The target is a DUF6694 family lipoprotein from Alcanivorax: MKGCVRLLFMMVALWLAGCAGPRIDGTSEESLLQTIDQVRASLPEDLHSQFNEALMLVAFSQIGQEYVAATSPEELAAAAEQVRSGLDSLSANQILRQARAIRAREQKMKSRESHRETP

The starting binder is a 67-residue minibinder: SEEIREAAQALFEAFVALFRRIPDARSRRFFRRRFRRDLGRLVERLGGDGGLEELVERFMRALEAEA

Backbone model:
Amino acid sequence: MKGCVRLLFMMVALWLAGCAGPRIDGTSEESLLQTIDQVRASLPEDLHSQFNEALMLVAFSQIGQEYVAATSPEELAAAAEQVRSGLDSLSANQILRQARAIRAREQKMKSRESHRETP
Amino acid sequence: SEEIREAAQALFEAFVALFRRIPDARSRRFFRRRFRRDLGRLVERLGGDGGLEELVERFMRALEAEA
């Protein structure tokens, strides 16, 4: 037996615990909303508020770049679809990580805000 | 144009759907303020279409009422 089956079980279990957490399914509005709840639930409860902020920041940042650049109805419609596709396949940790990067970028852009104001 | 307003409507509806899944009132208020600011810039960029301005205002009031 040599424990090959046990090793495989342990490797599968570690994989499931490590990288196999639930992910956003952005292929439809219904699947998006259902998987948001599942992904949030995969985090410790004390991170749920942070996740809520991160989710909206990631969604807004991706879509905000698209619609700010839009010059036509087709580009705006693509931005609307991007709400779901931009979140698709992201895990809770990926959402938290992307939000951290967005905040860091915004902090740099807003360093003038703490001095404000006048150019 | 009517086509731009229809596309904007679809985008706004997608954000409303996401807001309804966020139970945290503080986060919802924070992002409502961001949307108001950034949607104002979108209206300016797209030439200040009067119907688009009115749509944005209606959308922002709907988000506030949902809270």
């Amino acid at each position: 037996m040599k424990g090959c089956v046990r090793l495989l079980f342990m490797m599968v279990a570690l994989w499931l615990a490590g990288c196999a957490g639930p992910r956003i399914d952005g292929t439809s509005e219904e699947s998006l909303l259902q998987t948001i709840d599942q992904v949030r639930a995969s985090l410790p409860e004390d991170l749920h508020s942070q996740f809520n902020e991160a989710l909206m920041l990631v969604a807004f940042s991706q879509i905000g770049q698209e619609y700010v650049a839009a010059t036509s109805p087709e580009e705006l419609a693509a931005a609307a679809e991007q709400v779901r596709s931009g979140l698709d396949s992201l895990s809770a940790n990926q959402i938290l990580r992307q939000a951290r990067a967005i905040r860091a970028r915004e902090q740099k852009m807003k360093s003038r805000e703490s001095h404000r104001e006048t150019p | 144009s009517e086509e731009i307003r229809e596309a904007a409507q679809a985008l706004f509806e997608a954000f409303v759907a996401l807001f309804r899944r966020i139970p945290d009132a503080r986060s919802r208020r924070f992002f409502r303020r961001r949307f108001r600011r950034d949607l104002g810039r979108l209206v300016e960029r797209l030439g200040g279409d009067g119907g688009l301005e009115e749509l944005v205002e209606r959308f922002m009031r709907a988000l506030e009422a949902e809270a």

The site is mostly helical. Hydrophobic target residues such as M56, F60, I63 and L76 are flanked by charged ones, including E29, D37 and E53, and by a loop running from G64 to S72. Every structure here, and every verdict on binding, is computed rather than measured.

The first design changes the binder by A10->R, R21->K and R58->E. The starting binder has no reliable pose, so the old residues have no assignable contacts. Together the changes seem to favor complex formation, and this becomes the current lead. In helix 1, K21 packs on target L33, salt-bridges to D37 and makes a backbone hydrogen bond to R40. R10 and E58 make no steady contact, but credit cannot be divided.

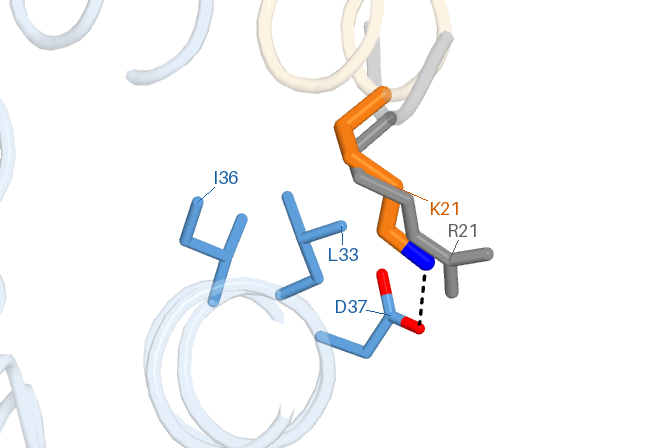
R21->K beside target L33, I36 and D37, with the old side chain gray, the new one orange and target residues blue. Each close-up shows one of several predicted models, with close polar atoms joined by dashes; the discussion ignores those that don't recur across predictions.

Next come A7->V, I22->V and R34->N. A7 rests on target L76 and A77, I22 in the binder's loop on N52, L55 and M56, and R34 in helix 2 on F60, with a salt bridge to E106. With these changes, the binder's hold is predicted to loosen. No dependable pose remains; losing the salt bridge and crowding position 7 are both plausible causes.

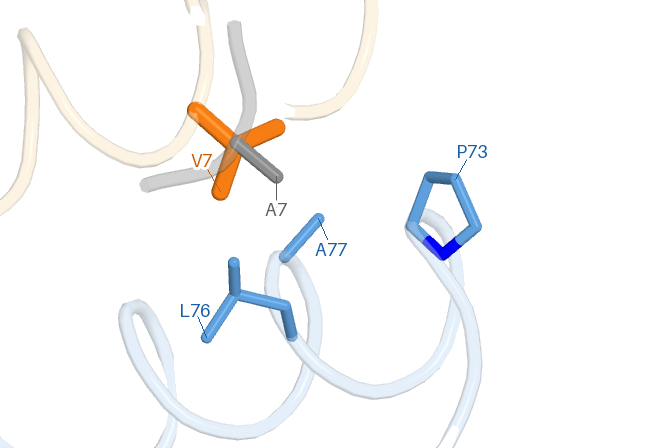
A7->V with target P73, L76 and A77.

L11->I and F15->W alter helix 1, where L11 touches target Y67 and A80, and F15 touches I63. All told, this variant is expected to bind more weakly. Its placement is uncertain, suggesting that shape matters here as well as hydrophobicity.

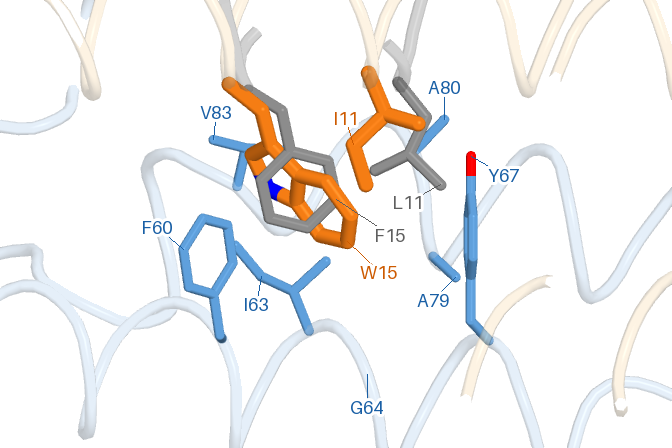
L11->I and F15->W near target F60, I63, Y67 and A80.

I4->T and A17->K replace residues lying against target P73 and L33, respectively. The pair appears to favor complex formation and joins the lead. T4 only grazes P73 and L76, while K17 keeps L33 and reaches E29 with a salt bridge. Lysine probably suits this spot because its stem can cover the leucine while its tip meets the acid.

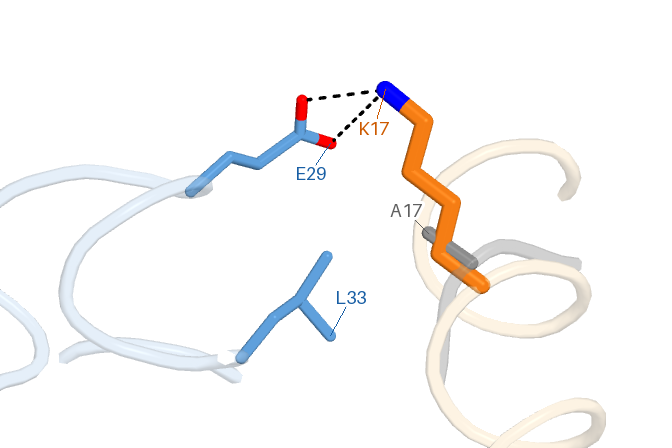
A17->K with target E29 and L33.

A7->F comes with D38->S. A7 now nestles against target P73, L76 and A77, and D38 lies on F60. The modelled hold loosens greatly, and no pose is trustworthy. A phenyl ring may not fit where a methyl sat, though the shorter residue 38 could also contribute.

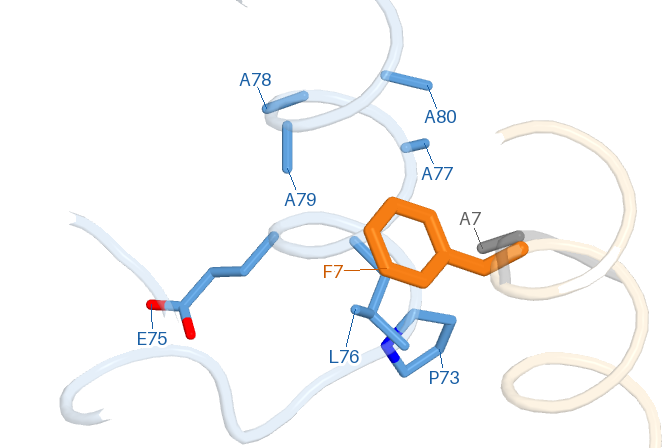
A7->F laid onto the earlier design's pose, near target P73, L76 and A77.

In T4->L with F15->K, the threonine barely reaches target P73 and L76, whereas the phenylalanine sits among A59, F60, I63 and V83. The variant is predicted to bind more weakly, with no settled pose. Putting a charge into that hydrophobic pocket is the likelier problem.

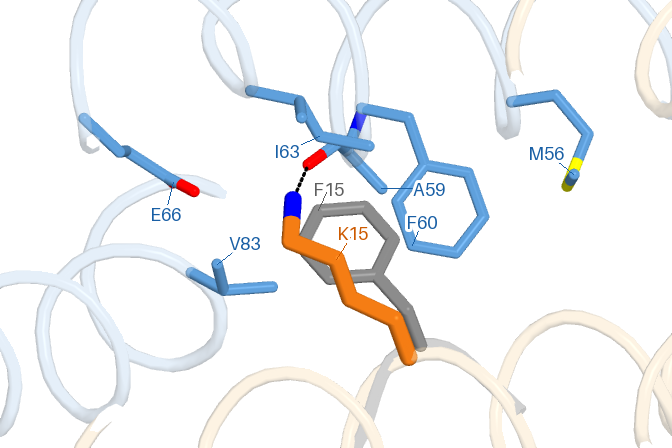
F15->K with target A59, F60, I63 and V83.

D38->E alone lengthens a helix 2 residue that touches target F60. Relative to the current lead, it seems to favor complex formation strongly, and it is kept. E38 still meets F60, while binder F30 gains target E53 and M56, binder L42 gains L76, and binder F31 loses L57. Glutamate's extra methylene and greater helix propensity may seat the whole helix better.

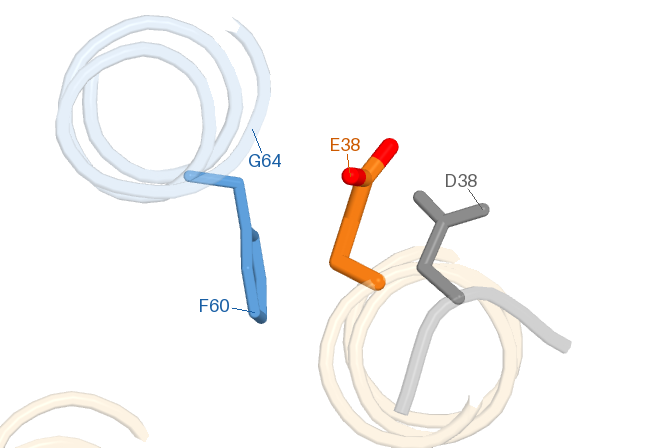
D38->E with target F60 and G64.

I22->T and F31->Y add hydroxyls where I22 contacts target N52 and M56, and F31 contacts M56 and F60. The computed hold becomes much looser. T22 keeps its partners, but Y31 leaves F60 and hydrogen-bonds to the backbone of E53, and binder F30 loses M56. The new bond apparently does not repay the disturbed packing.

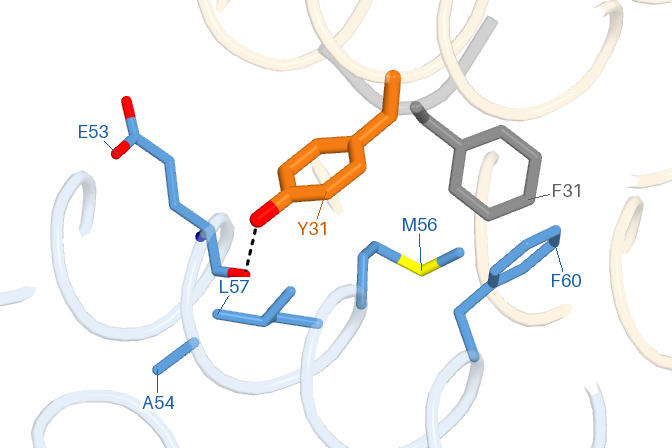
F31->Y with target E53, M56, L57 and F60.

F35->N changes another binder residue lying on target F60. On its own, it is expected to weaken binding greatly. N35 still touches F60, but binder R34 no longer does, and binder F30 loses E53 and M56. The aromatic ring probably supports packing along this stretch of helix 2.

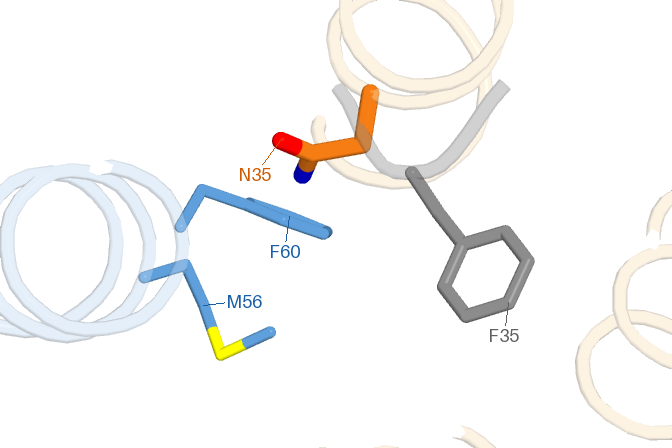
F35->N near target M56 and F60, with the old binder laid onto the new pose.

D24->M and S27->E sit where the binder's loop enters helix 2. D24 hydrogen-bonds to target S49 and N52, and S27 brushes those residues, E53 and M56. The pair seems to disfavor the complex strongly, leaving no credible pose. Methionine cannot replace the aspartate's hydrogen bonds, and E27 may be repelled by target E53.

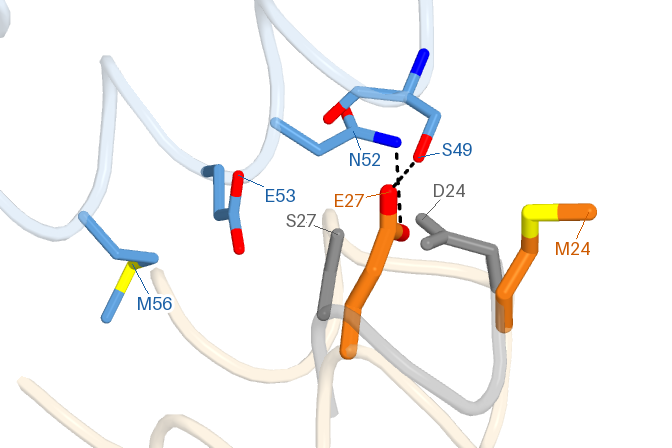
S27->E and D24->M with target S49, N52, E53 and M56.

A7->S and L42->W approach target L76 from different helices; both old residues touch it, and A7 also touches A77. With them, the hold is predicted to loosen sharply. S7 and W42 hydrogen-bond to the target backbone at P73 and A70, respectively, yet binder F30 loses M56. The bulky indole may shift helix 2, or serine may be too polar here.

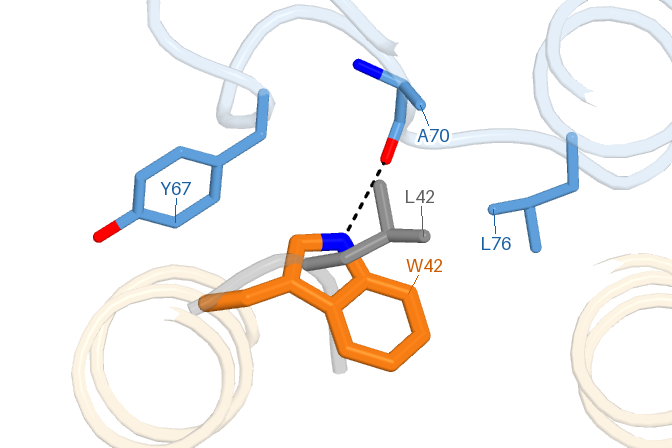
L42->W with target Y67, A70 and L76.

A14->L and F30->L follow. A14 scarcely reaches target E29 and A80, while F30 covers E53, M56 and L57. This variant is modelled to bind more strongly and becomes the lead. L14 packs against E29, A80 and V83, and L30 retains E53 and M56. Filling the space at position 14 is an attractive explanation, although neither change is tested alone.

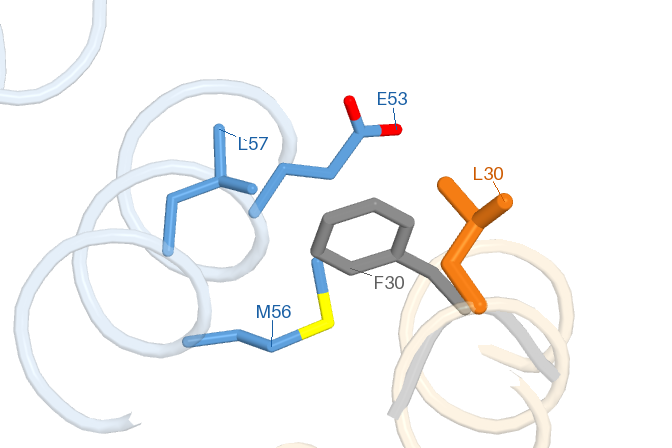
F30->L with target E53, M56 and L57.

E3->L and L39->F replace residues touching target P73 and I63, respectively. They seem to leave complex formation about unaffected, so the lead stands. Both contacts persist and F39 adds F60, but binder D24 and R45 lose hydrogen bonds to target S49 and I63. Gains and losses may cancel.

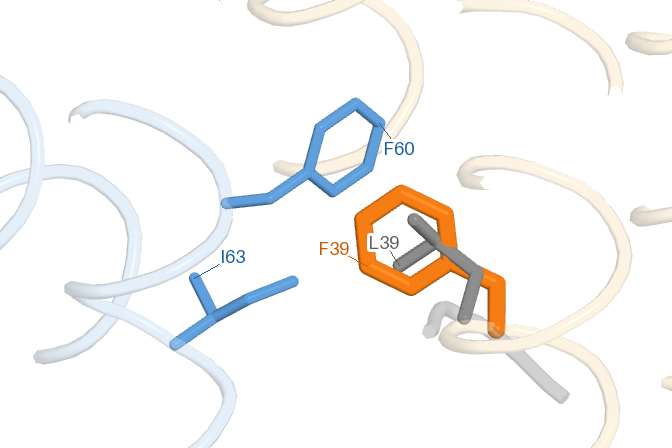
L39->F with target F60 and I63.

F15->W returns, now with R34->H. F15 occupies its pocket of target A59, F60, I63 and V83, while R34 spans L57 and F60 and pairs with E106. The predicted hold is far looser. W15 loses V83, and H34 retains only F60. Tryptophan may fit the pocket poorly, and histidine lacks arginine's reach and dependable charge.

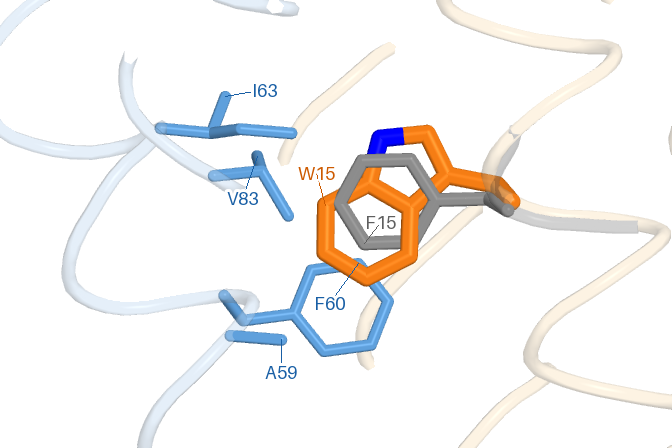
F15->W with target A59, F60, I63 and V83.

K21->L is paired with L46->T. K21 engages target L33, D37 and R40, and L46 packs on A70, T71 and L76. All told, the variant is expected to bind about the same, and it is not adopted. L21 gives up the salt bridge but packs on L33 and I36 and keeps the backbone bond to R40; T46 touches only A70. Hydrophobic contact may substitute for the charge pair.

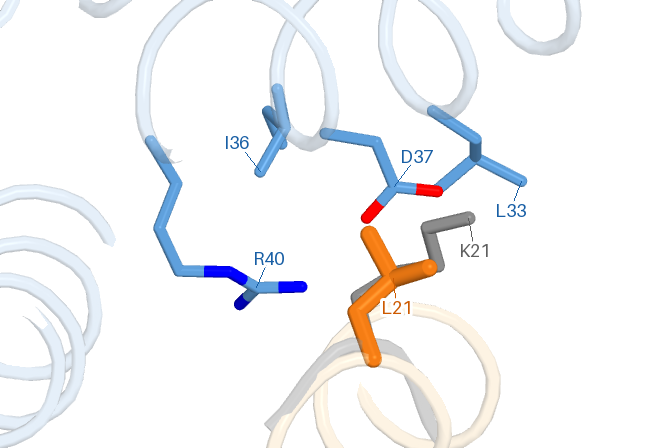
K21->L with target L33, I36, D37 and R40.

L18->I alters a helix 1 residue in only light contact with target L32, L33, I36, A59 and V83. It appears to leave complex formation essentially unchanged and is not kept. I18 is similarly loose against the target, which may explain the tolerance, although binder D24 loses its bond to target S49.

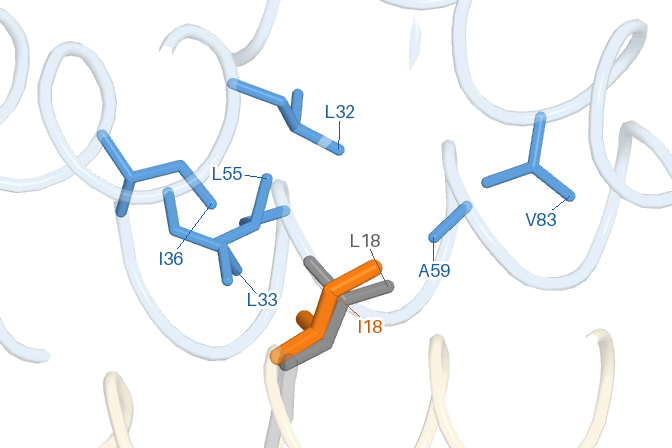
L18->I with target L32, L33, I36, L55, A59 and V83.

The best design overall carries I4->T, A10->R, A14->L, A17->K, R21->K, F30->L, D38->E and R58->E. It has a confidently modelled interface and is predicted to bind far better than the start: SEETREAAQRLFELFVKLFRKIPDARSRRLFRRRFRRELGRLVERLGGDGGLEELVEEFMRALEAEA

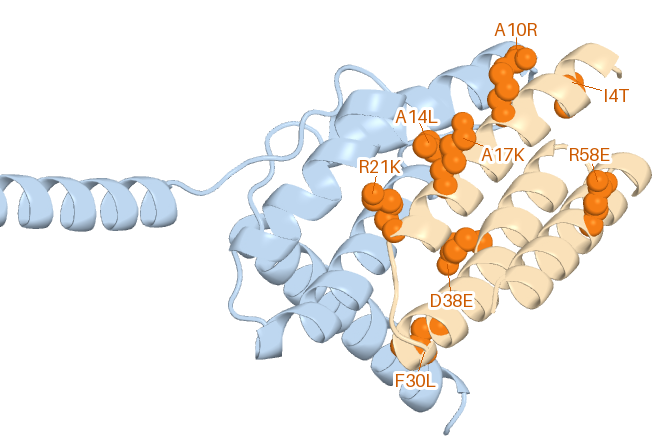
The final complex, with the target pale blue, the binder pale orange and side chains that differ from the start as orange spheres.

For this target, the predictions favor a hydrophobic core with polar edges. Binder helix 1 wants a small alanine at 7 against target P73 and L76, leucines at 11 and 14 over A80, and phenylalanine at 15 between A59, F60, I63 and V83. Helix 2 covers target M56 and F60 with L30, F31, F35 and E38, then reaches L76 with L42. The clearest single-change evidence supports phenylalanine over asparagine at 35 and glutamate over aspartate at 38.

At the edges, the favored arrangement pairs binder K17 with target E29, binder R34 with target E106, and binder D24 with target S49 and N52. Positions 3, 18, 21, 39 and 46 look more forgiving. The predictions argue against polar groups in the core, tryptophan at 15 or 42, replacing A7, and shortening R34, though most of those warnings come from combined changes. An added hydrogen bond is not expected to help if it costs the packing around target M56 and F60.